The target was the large ribosomal subunit protein bL21.

Target sequence: MHKMYAIIVTGGKQYKVEAGKSIFVEKLDVKAGDKVTFDKVVFVGGDDVKIGQPYVDGASVEATVEKQGKDKKVVTFKYKPKKHTHTKQGHRQPYTKLTVDKINA

Starting nanobody, numbered sequentially along its chain: DVQLVESGGGVVQPGGSLRLSCVASGYTGSFYYMGWYRQAPGKEREKVAHILRGGFTFYADSAKGRFTISRDESKNTVYLQMNSLRPEDTAAYYCRAITSRDKSDYWGQGTLVTVSS

A model of the two together, with the target as the first chain:
Amino acid sequence: MHKMYAIIVTGGKQYKVEAGKSIFVEKLDVKAGDKVTFDKVVFVGGDDVKIGQPYVDGASVEATVEKQGKDKKVVTFKYKPKKHTHTKQGHRQPYTKLTVDKINA
Amino acid sequence: DVQLVESGGGVVQPGGSLRLSCVASGYTGSFYYMGWYRQAPGKEREKVAHILRGGFTFYADSAKGRFTISRDESKNTVYLQMNSLRPEDTAAYYCRAITSRDKSDYWGQGTLVTVSS
């Protein structure tokens, strides 16, 4: 019985993906409803394993763009009212939400 | 030569816990994949869990919620914490490791776990 997952690289980061599940990746230049294919697959796992050097030949992951978005702005809890400082980096991270449609391995 | 040596097996009552260790020797590089497999008498070997460099983990359904895999990168060591053990967990447990550089695939000799009421 094979439960399959893969590890992909996009935007310089690695993501664990499974068919039917959503992931949040570094923003891609895409629109909601677009299909994307990731061919930088470093690992395919299940009962059998495939490890890329650096990528698994012939493997890809197909996904559908759900939306573009940004995380809530991260606000430091140590804000200092008498001067405006960022003692802890605060930022809103743009992301692309994807639904993983299929892992081809 | 690379050798994987398992330890931590033994006899335990149902509901008990054991922690298995697997130490890799004879290799100074890193392992991409480290995992635990088991084989009960008369059964085929099955995967229990694995952990990748970077911390991604996988658990077989029989292990989820009871077993935890972890690794110490500095010592080329992988662990399996087994909690809430059942008689069905009785098996020889084998370590597997696959090197990062050339993807060489190694297996340990096994350590026996017996869960007996």

All structures and binding outcomes here were predicted by computation, and none was measured.

## Mutant 1: F58D and K103R

The starting nanobody was our first reference. Its F58, in CDR2, lay against target Y5, and its K103, in CDR3, against target I51 and Q53. With F58D and K103R, the binder was predicted to rank above the reference.

D58 stayed against Y5 and added a hydrogen bond to target H2. R103 kept the lysine's contacts and hydrogen-bonded to the backbone of target G52. Elsewhere, binder Y33 reached target I51, and framework residue K47 engaged H2. Extra polar anchoring probably helped, though neither substitution could be credited alone. Both were carried forward as the new reference.

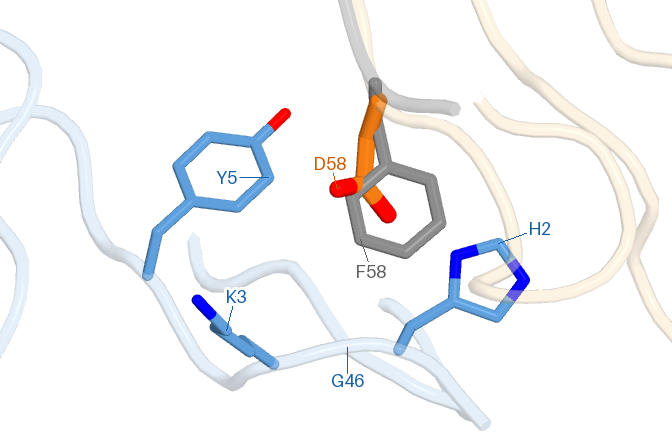
F58D near target H2, Y5 and G46, with the old side chain in gray, the new one in orange and target residues in blue. Each close-up shows one of several predicted models, with close polar atoms joined by dashes; a bond that most other predictions lack is treated as absent in the text.

## Mutant 2: L52V and F56M

In CDR2, L52 rested on target F43, and F56 on target I7 and K16. In the L52V and F56M variant, predicted recognition of the target was poorer than in the reference.

V52 still met F43, while M56 kept the old partners and added target Y5, so the contacts did not explain the decline. The shorter valine may have fitted less snugly, or the flexible methionine may have been harder to hold in place. Neither was kept.

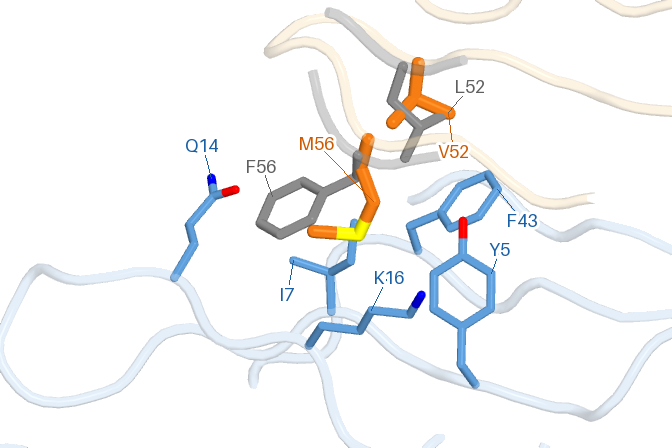
L52V and F56M beside target Y5, I7, K16 and F43.

## Mutant 3: F56L and Y59W

Here F56, the partner of target I7 and K16, changed along with Y59, a CDR2 residue that only grazed target M1 and H2. With F56L and Y59W, modelled binding weakened.

L56 touched target Y5 but had let go of I7 and K16. The backbone of W59 hydrogen-bonded to H2, and that of binder D102 to target Q53. Those bonds perhaps could not make up for the hydrophobic contact lost at I7, although the tryptophan may have had its own cost. The reference stood.

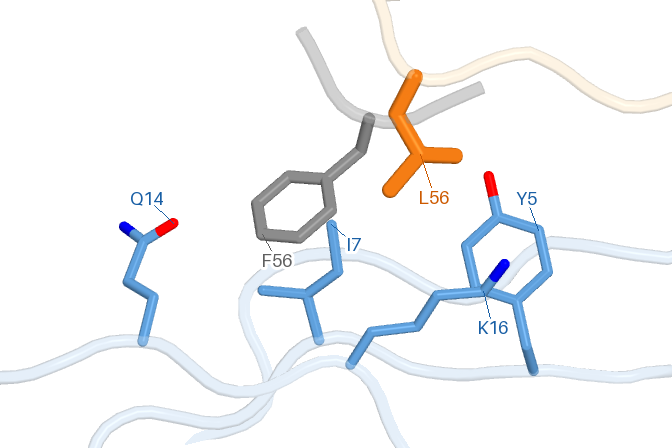
F56L with target Y5, I7, Q14 and K16.

## Mutant 4: L52T and Y59R

This pair replaced binder L52, against target F43, and Y59, at the fringe of target M1 and H2. The L52T and Y59R variant, set against the reference, was predicted to be a much weaker binder.

T52 still reached F43, and R59 made a backbone hydrogen bond to H2. Threonine is smaller and more polar than leucine and plausibly suited the aromatic ring less well, but the arginine could also have contributed. We stayed with mutant 1.

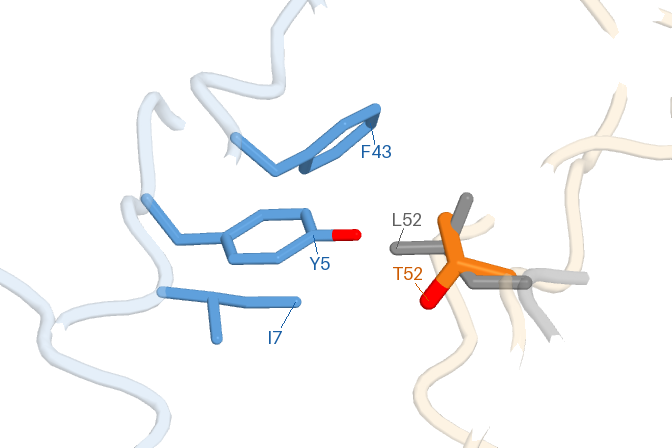
L52T near target Y5, I7 and F43.

## Mutant 5: R96L

R96, at the base of CDR3, only brushed target V49. The computed effect of R96L on binding, judged against the reference, was about neutral.

L96 had no lasting contact with the target. The arginine's charge and its light touch on V49 therefore seemed dispensable. The substitution was not adopted.

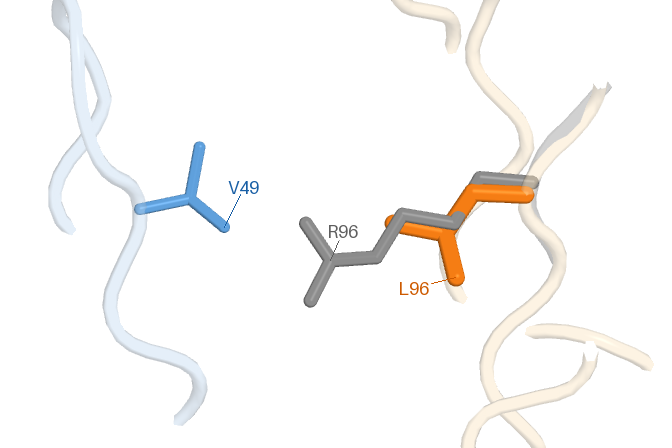
R96L and target V49.

## Mutant 6: F56S and R96W

Binder F56 covered target I7 and K16, while R96 sat at the margin of target V49. With F56S and R96W, the binder was predicted to rank far below the reference.

The mutant could not be placed reliably on the target, so there were no new contacts to read. Serine removed most of the hydrophobic surface facing I7, and tryptophan may have crowded the base of CDR3. Either could have been responsible, and both were dropped.

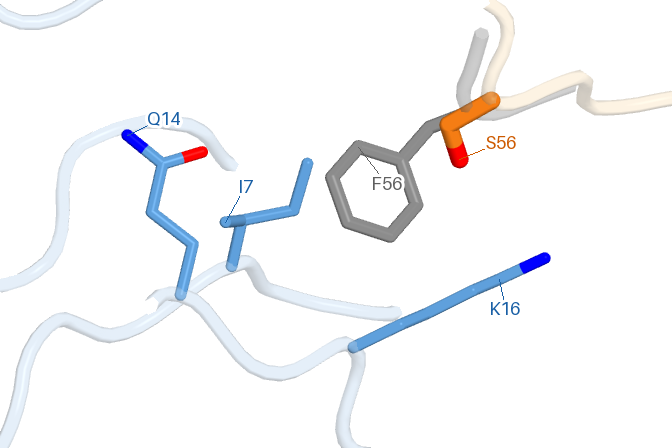
F56S laid onto the reference pose, with target I7, Q14 and K16.

## Mutant 7: Y32F and Y33M

Both CDR1 tyrosines lay against target F43 and I51, and Y33 also reached target V49. In the Y32F and Y33M variant, predicted recognition was much poorer than in the reference.

No trustworthy binding arrangement emerged. The substitutions removed both hydroxyl groups and the ring at position 33. I would infer that this hydrophobic patch needed more than nonpolar character from the binder, though the pair did not show which tyrosine mattered more. The tyrosines stayed.

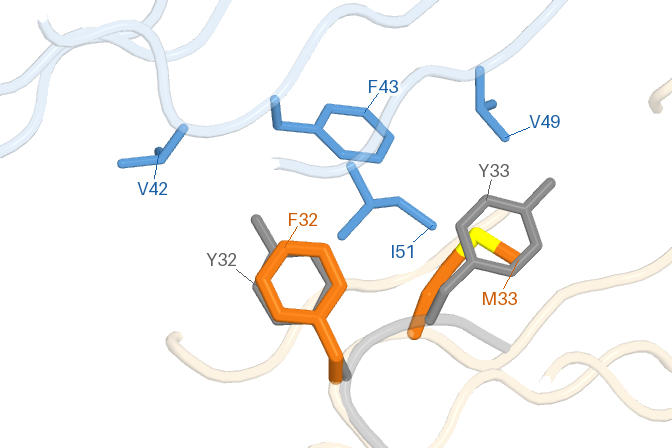
Y32F and Y33M facing target V42, F43, V49 and I51.

## Mutant 8: R96G

We returned to binder R96, with its marginal contact to target V49. With R96G, modelled binding weakened sharply.

The binder's position on the target became uncertain. Since leucine had been tolerated here, lost charge was an unlikely cause. Glycine has no side chain and frees the backbone, so it may have loosened the support for CDR3. The reference was unchanged.

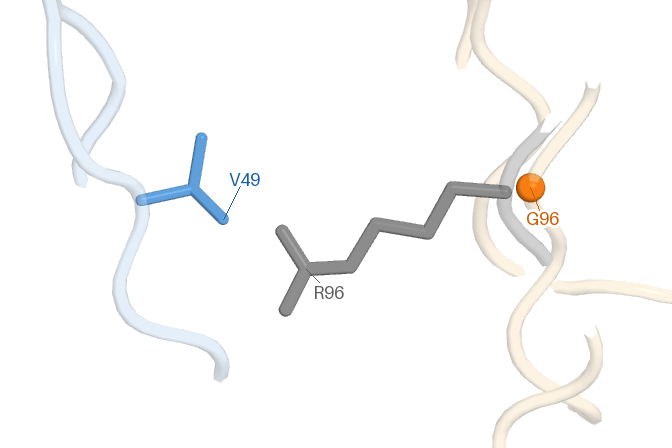
R96G next to target V49.

## Mutant 9: Y32W

This time binder Y32, which leaned on target F43 and I51, changed alone. The Y32W variant, set against the reference, was expected to be a far weaker binder.

The prediction did not settle on a dependable complex. Being aromatic was apparently not enough: the larger indole may not have fitted the space that tyrosine occupied. Y32 was retained.

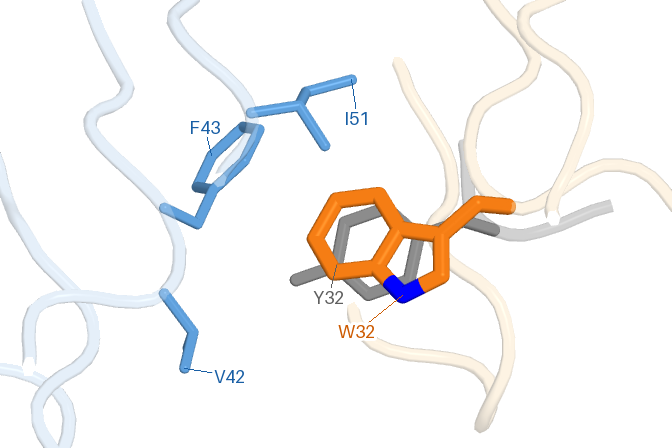
Y32W with target V42, F43 and I51.

## Mutant 10: L52N

Binder L52, the nonpolar neighbor of target F43, became asparagine. The predicted effect of L52N on binding, judged against the reference, was a large reduction.

There was no credible docked structure to inspect. Asparagine is close to leucine in size, which pointed to polarity as the problem, since an amide is costly to bury against a phenyl ring. That reading also fitted the earlier threonine mutant. We kept the leucine.

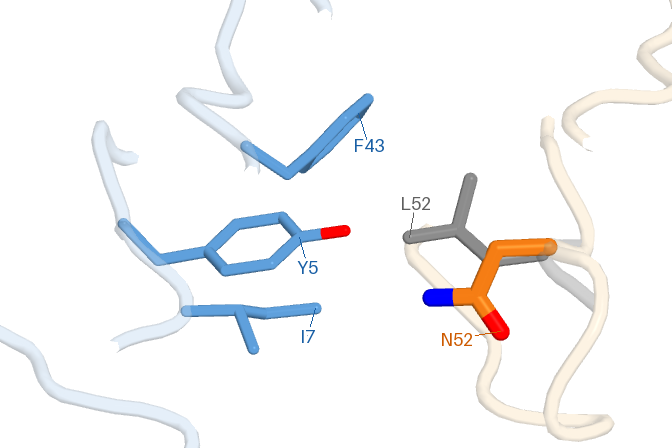
L52N superposed on the reference pose, near target Y5, I7 and F43.

## Mutant 11: R53L and S100A

Neither R53 in CDR2 nor S100 in CDR3 was in steady contact with the target. With R53L and S100A, the binder was predicted to rank alongside the reference.

L53 and A100 likewise stayed clear of the target, which probably explained why so little changed. Mutant 1 remained the reference.

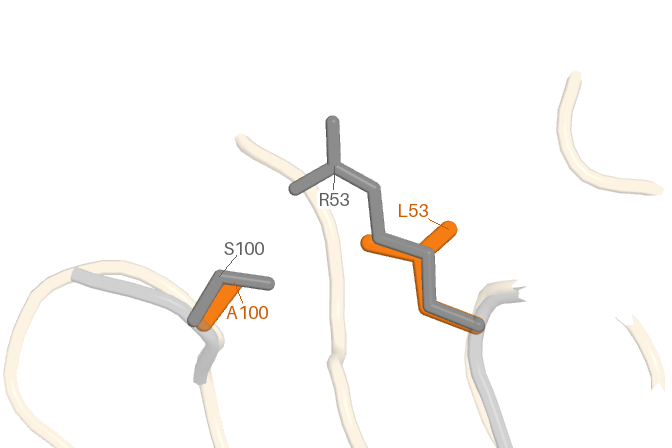
R53L and S100A, with no target residue close enough to be drawn.

## Mutant 12: Y32N and R103D

Binder Y32 touched target F43 and I51, while R103 lay along target I51 and Q53 and bonded to the backbone of G52. In the Y32N and R103D variant, computed recognition was far poorer than in the reference.

How this mutant would sit on the target was left unresolved. Asparagine lacked the ring, and aspartate lacked arginine's reach and hydrogen-bond donors. Together they probably stripped much of the cover from I51. Neither went forward.

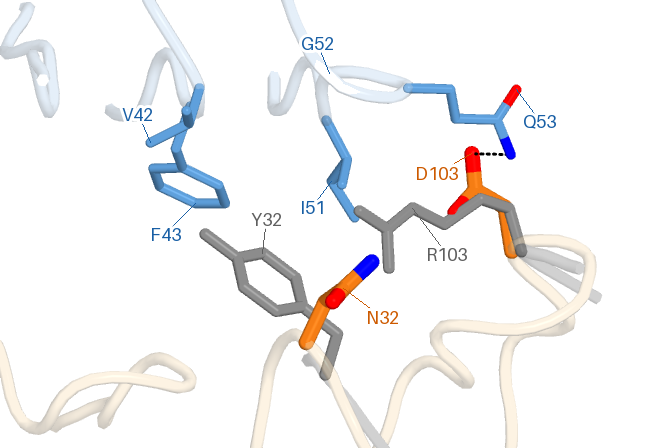
Y32N and R103D around target F43, I51, G52 and Q53.

## Mutant 13: L52F and F56G

These substitutions enlarged binder L52, beside target F43, and removed the side chain of F56, beside target I7 and K16. With L52F and F56G, predicted binding weakened greatly.

The model offered no reliable placement. Glycine would have left I7 uncovered, and phenylalanine may have been too bulky next to F43, but the two effects could not be separated. The reference held.

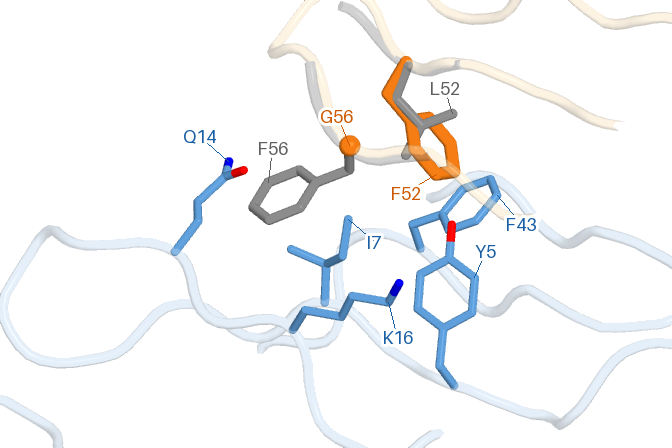
L52F and F56G overlaid on the reference pose, with target Y5, I7, K16 and F43.

## Mutant 14: F56I

Now binder F56, against target I7 and K16, changed on its own. The F56I variant, set against the reference, was predicted to be a stronger binder.

I56 gave up K16 but touched both I7 and target Y5. Its compact, beta-branched side chain plausibly fitted this nonpolar strand surface well. Leucine had missed I7, and the more flexible methionine had reached both residues without an overall gain, although each came with a second substitution. F56I was carried forward into the new reference.

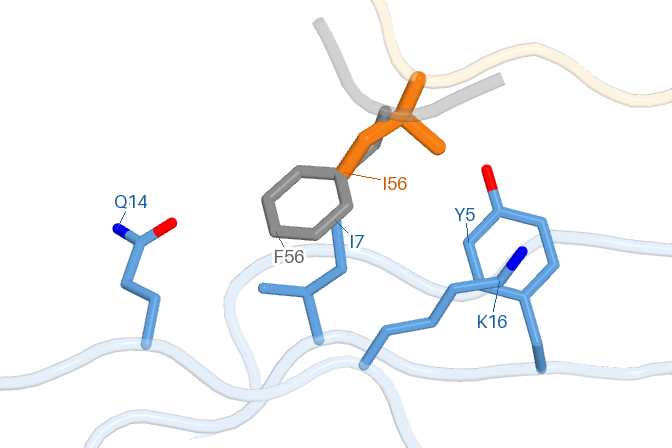
F56I against target Y5, I7, Q14 and K16.

## Mutant 15: G54Q

G54, in CDR2, had no consistent partner on the target. The modelled effect of G54Q on binding, judged against the reference, was essentially neutral.

Q54 did form a hydrogen bond to target Q14. Such a bond at the edge of an interface may simply replace bonds to water, with little net gain. It was not kept.

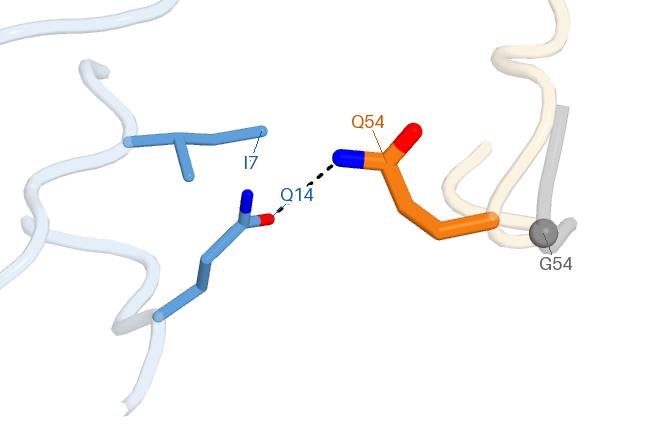
G54Q near target I7 and Q14.

## Mutant 16: H50N and R103L

H50, in CDR2, hydrogen-bonded to target Y5 and nestled against Y5 and F43. Binder R103 touched target I51 and Q53 and bonded to the G52 backbone. With H50N and R103L, the binder was predicted to rank far below the reference.

N50 preserved the hydrogen bond but lost the ring's packing, while L103 preserved the packing but lost the hydrogen bond. Binder K47 also lost its bonds to target H2 and G46, and I56 left Y5. Binder D58 gained a salt bridge to target K16 but came near the like-charged E18. The interface seemed to have shifted, perhaps because one or both original residues had held it in register. Both substitutions were discarded.

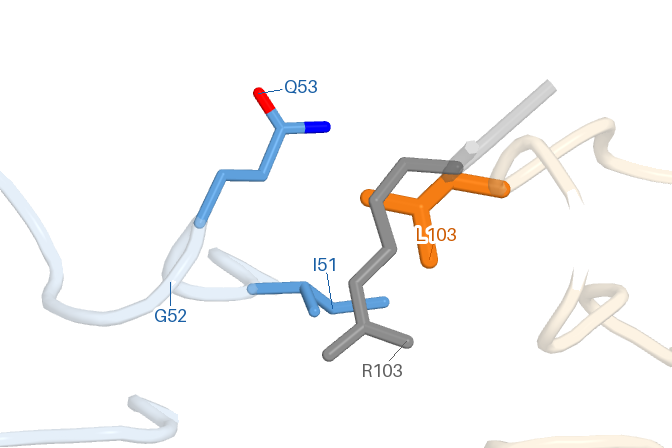
R103L with target I51, G52 and Q53.

## Mutant 17: R53L and Y59V

Binder R53 made no steady target contact, and in the current reference Y59 hydrogen-bonded through its backbone to target H2. In the R53L and Y59V variant, predicted recognition was improved over the reference.

L53 stayed off the target, V59 only skimmed H2, and binder A60 lost a backbone hydrogen bond to H2, so the contacts did not account for the gain. R53L had made little difference in mutant 11, which hinted at the valine without isolating it. Both substitutions entered the new reference.

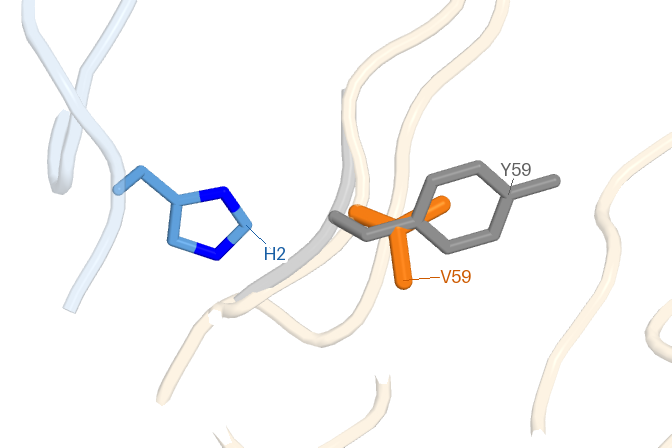
Y59V beside target H2.

## Mutant 18: Y33W and V59Q

Binder Y33 spanned target F43, V49 and I51, while V59 lightly touched target H2. With Y33W and V59Q, computed binding weakened markedly.

W33 had the same partners as the tyrosine, and Q59 remained peripheral. Binder K47 and A60 gained hydrogen bonds to H2, but I56 lost target I7. The larger ring may have nudged the binder out of position, or the loss of valine may have mattered. Neither substitution was retained.

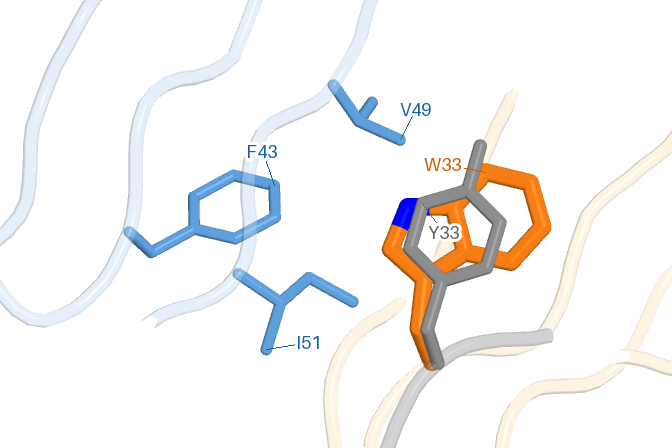
Y33W over target F43, V49 and I51.

## What the predictions favored

The best design overall was mutant 17, carrying R53L, F56I, F58D, Y59V and K103R. It was predicted to bind far better than the starting nanobody, with a confidently modelled interface.

Final sequence: DVQLVESGGGVVQPGGSLRLSCVASGYTGSFYYMGWYRQAPGKEREKVAHILLGGITDVADSAKGRFTISRDESKNTVYLQMNSLRPEDTAAYYCRAITSRDRSDYWGQGTLVTVSS

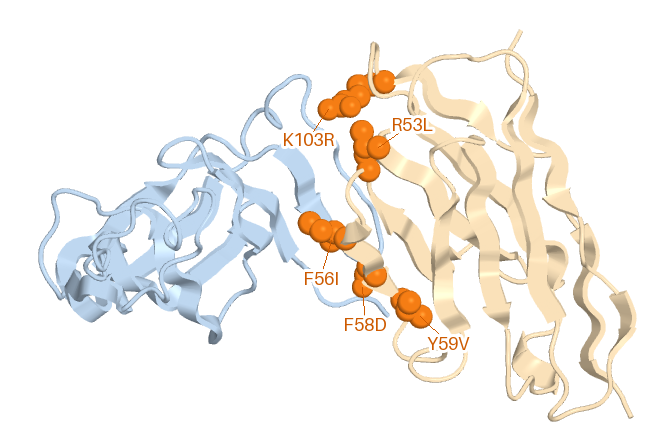
The final complex, with the target in pale blue, the binder in pale orange and the side chains that differ from the start as orange spheres.

The predictions favored close-fitting cover of the target's hydrophobic surface. Target F43, V49 and I51 were best served by binder tyrosines at 32 and 33, with leucine at 52 against F43 and I98 against I51. Target Y5 and I7 favored isoleucine at binder position 56, while histidine at 50 offered Y5 both a ring and a hydrogen bond.

Around that core, the preferred design had polar anchors: binder D58 to target H2, K47 to H2 and G46, the D61 backbone to M1, and R103 to the G52 backbone. Binder positions 53, 54 and 100 looked tolerant, and valine at 59 accompanied a gain.

The predictions argued against tryptophan at binder position 32, a polar residue at 52 and glycine at 96. Less directly, from paired substitutions, they discouraged replacing Y33, H50 or R103, or leaving a very small residue at 56. Added hydrogen bonds did not rescue mutants whose hydrophobic contacts had slipped.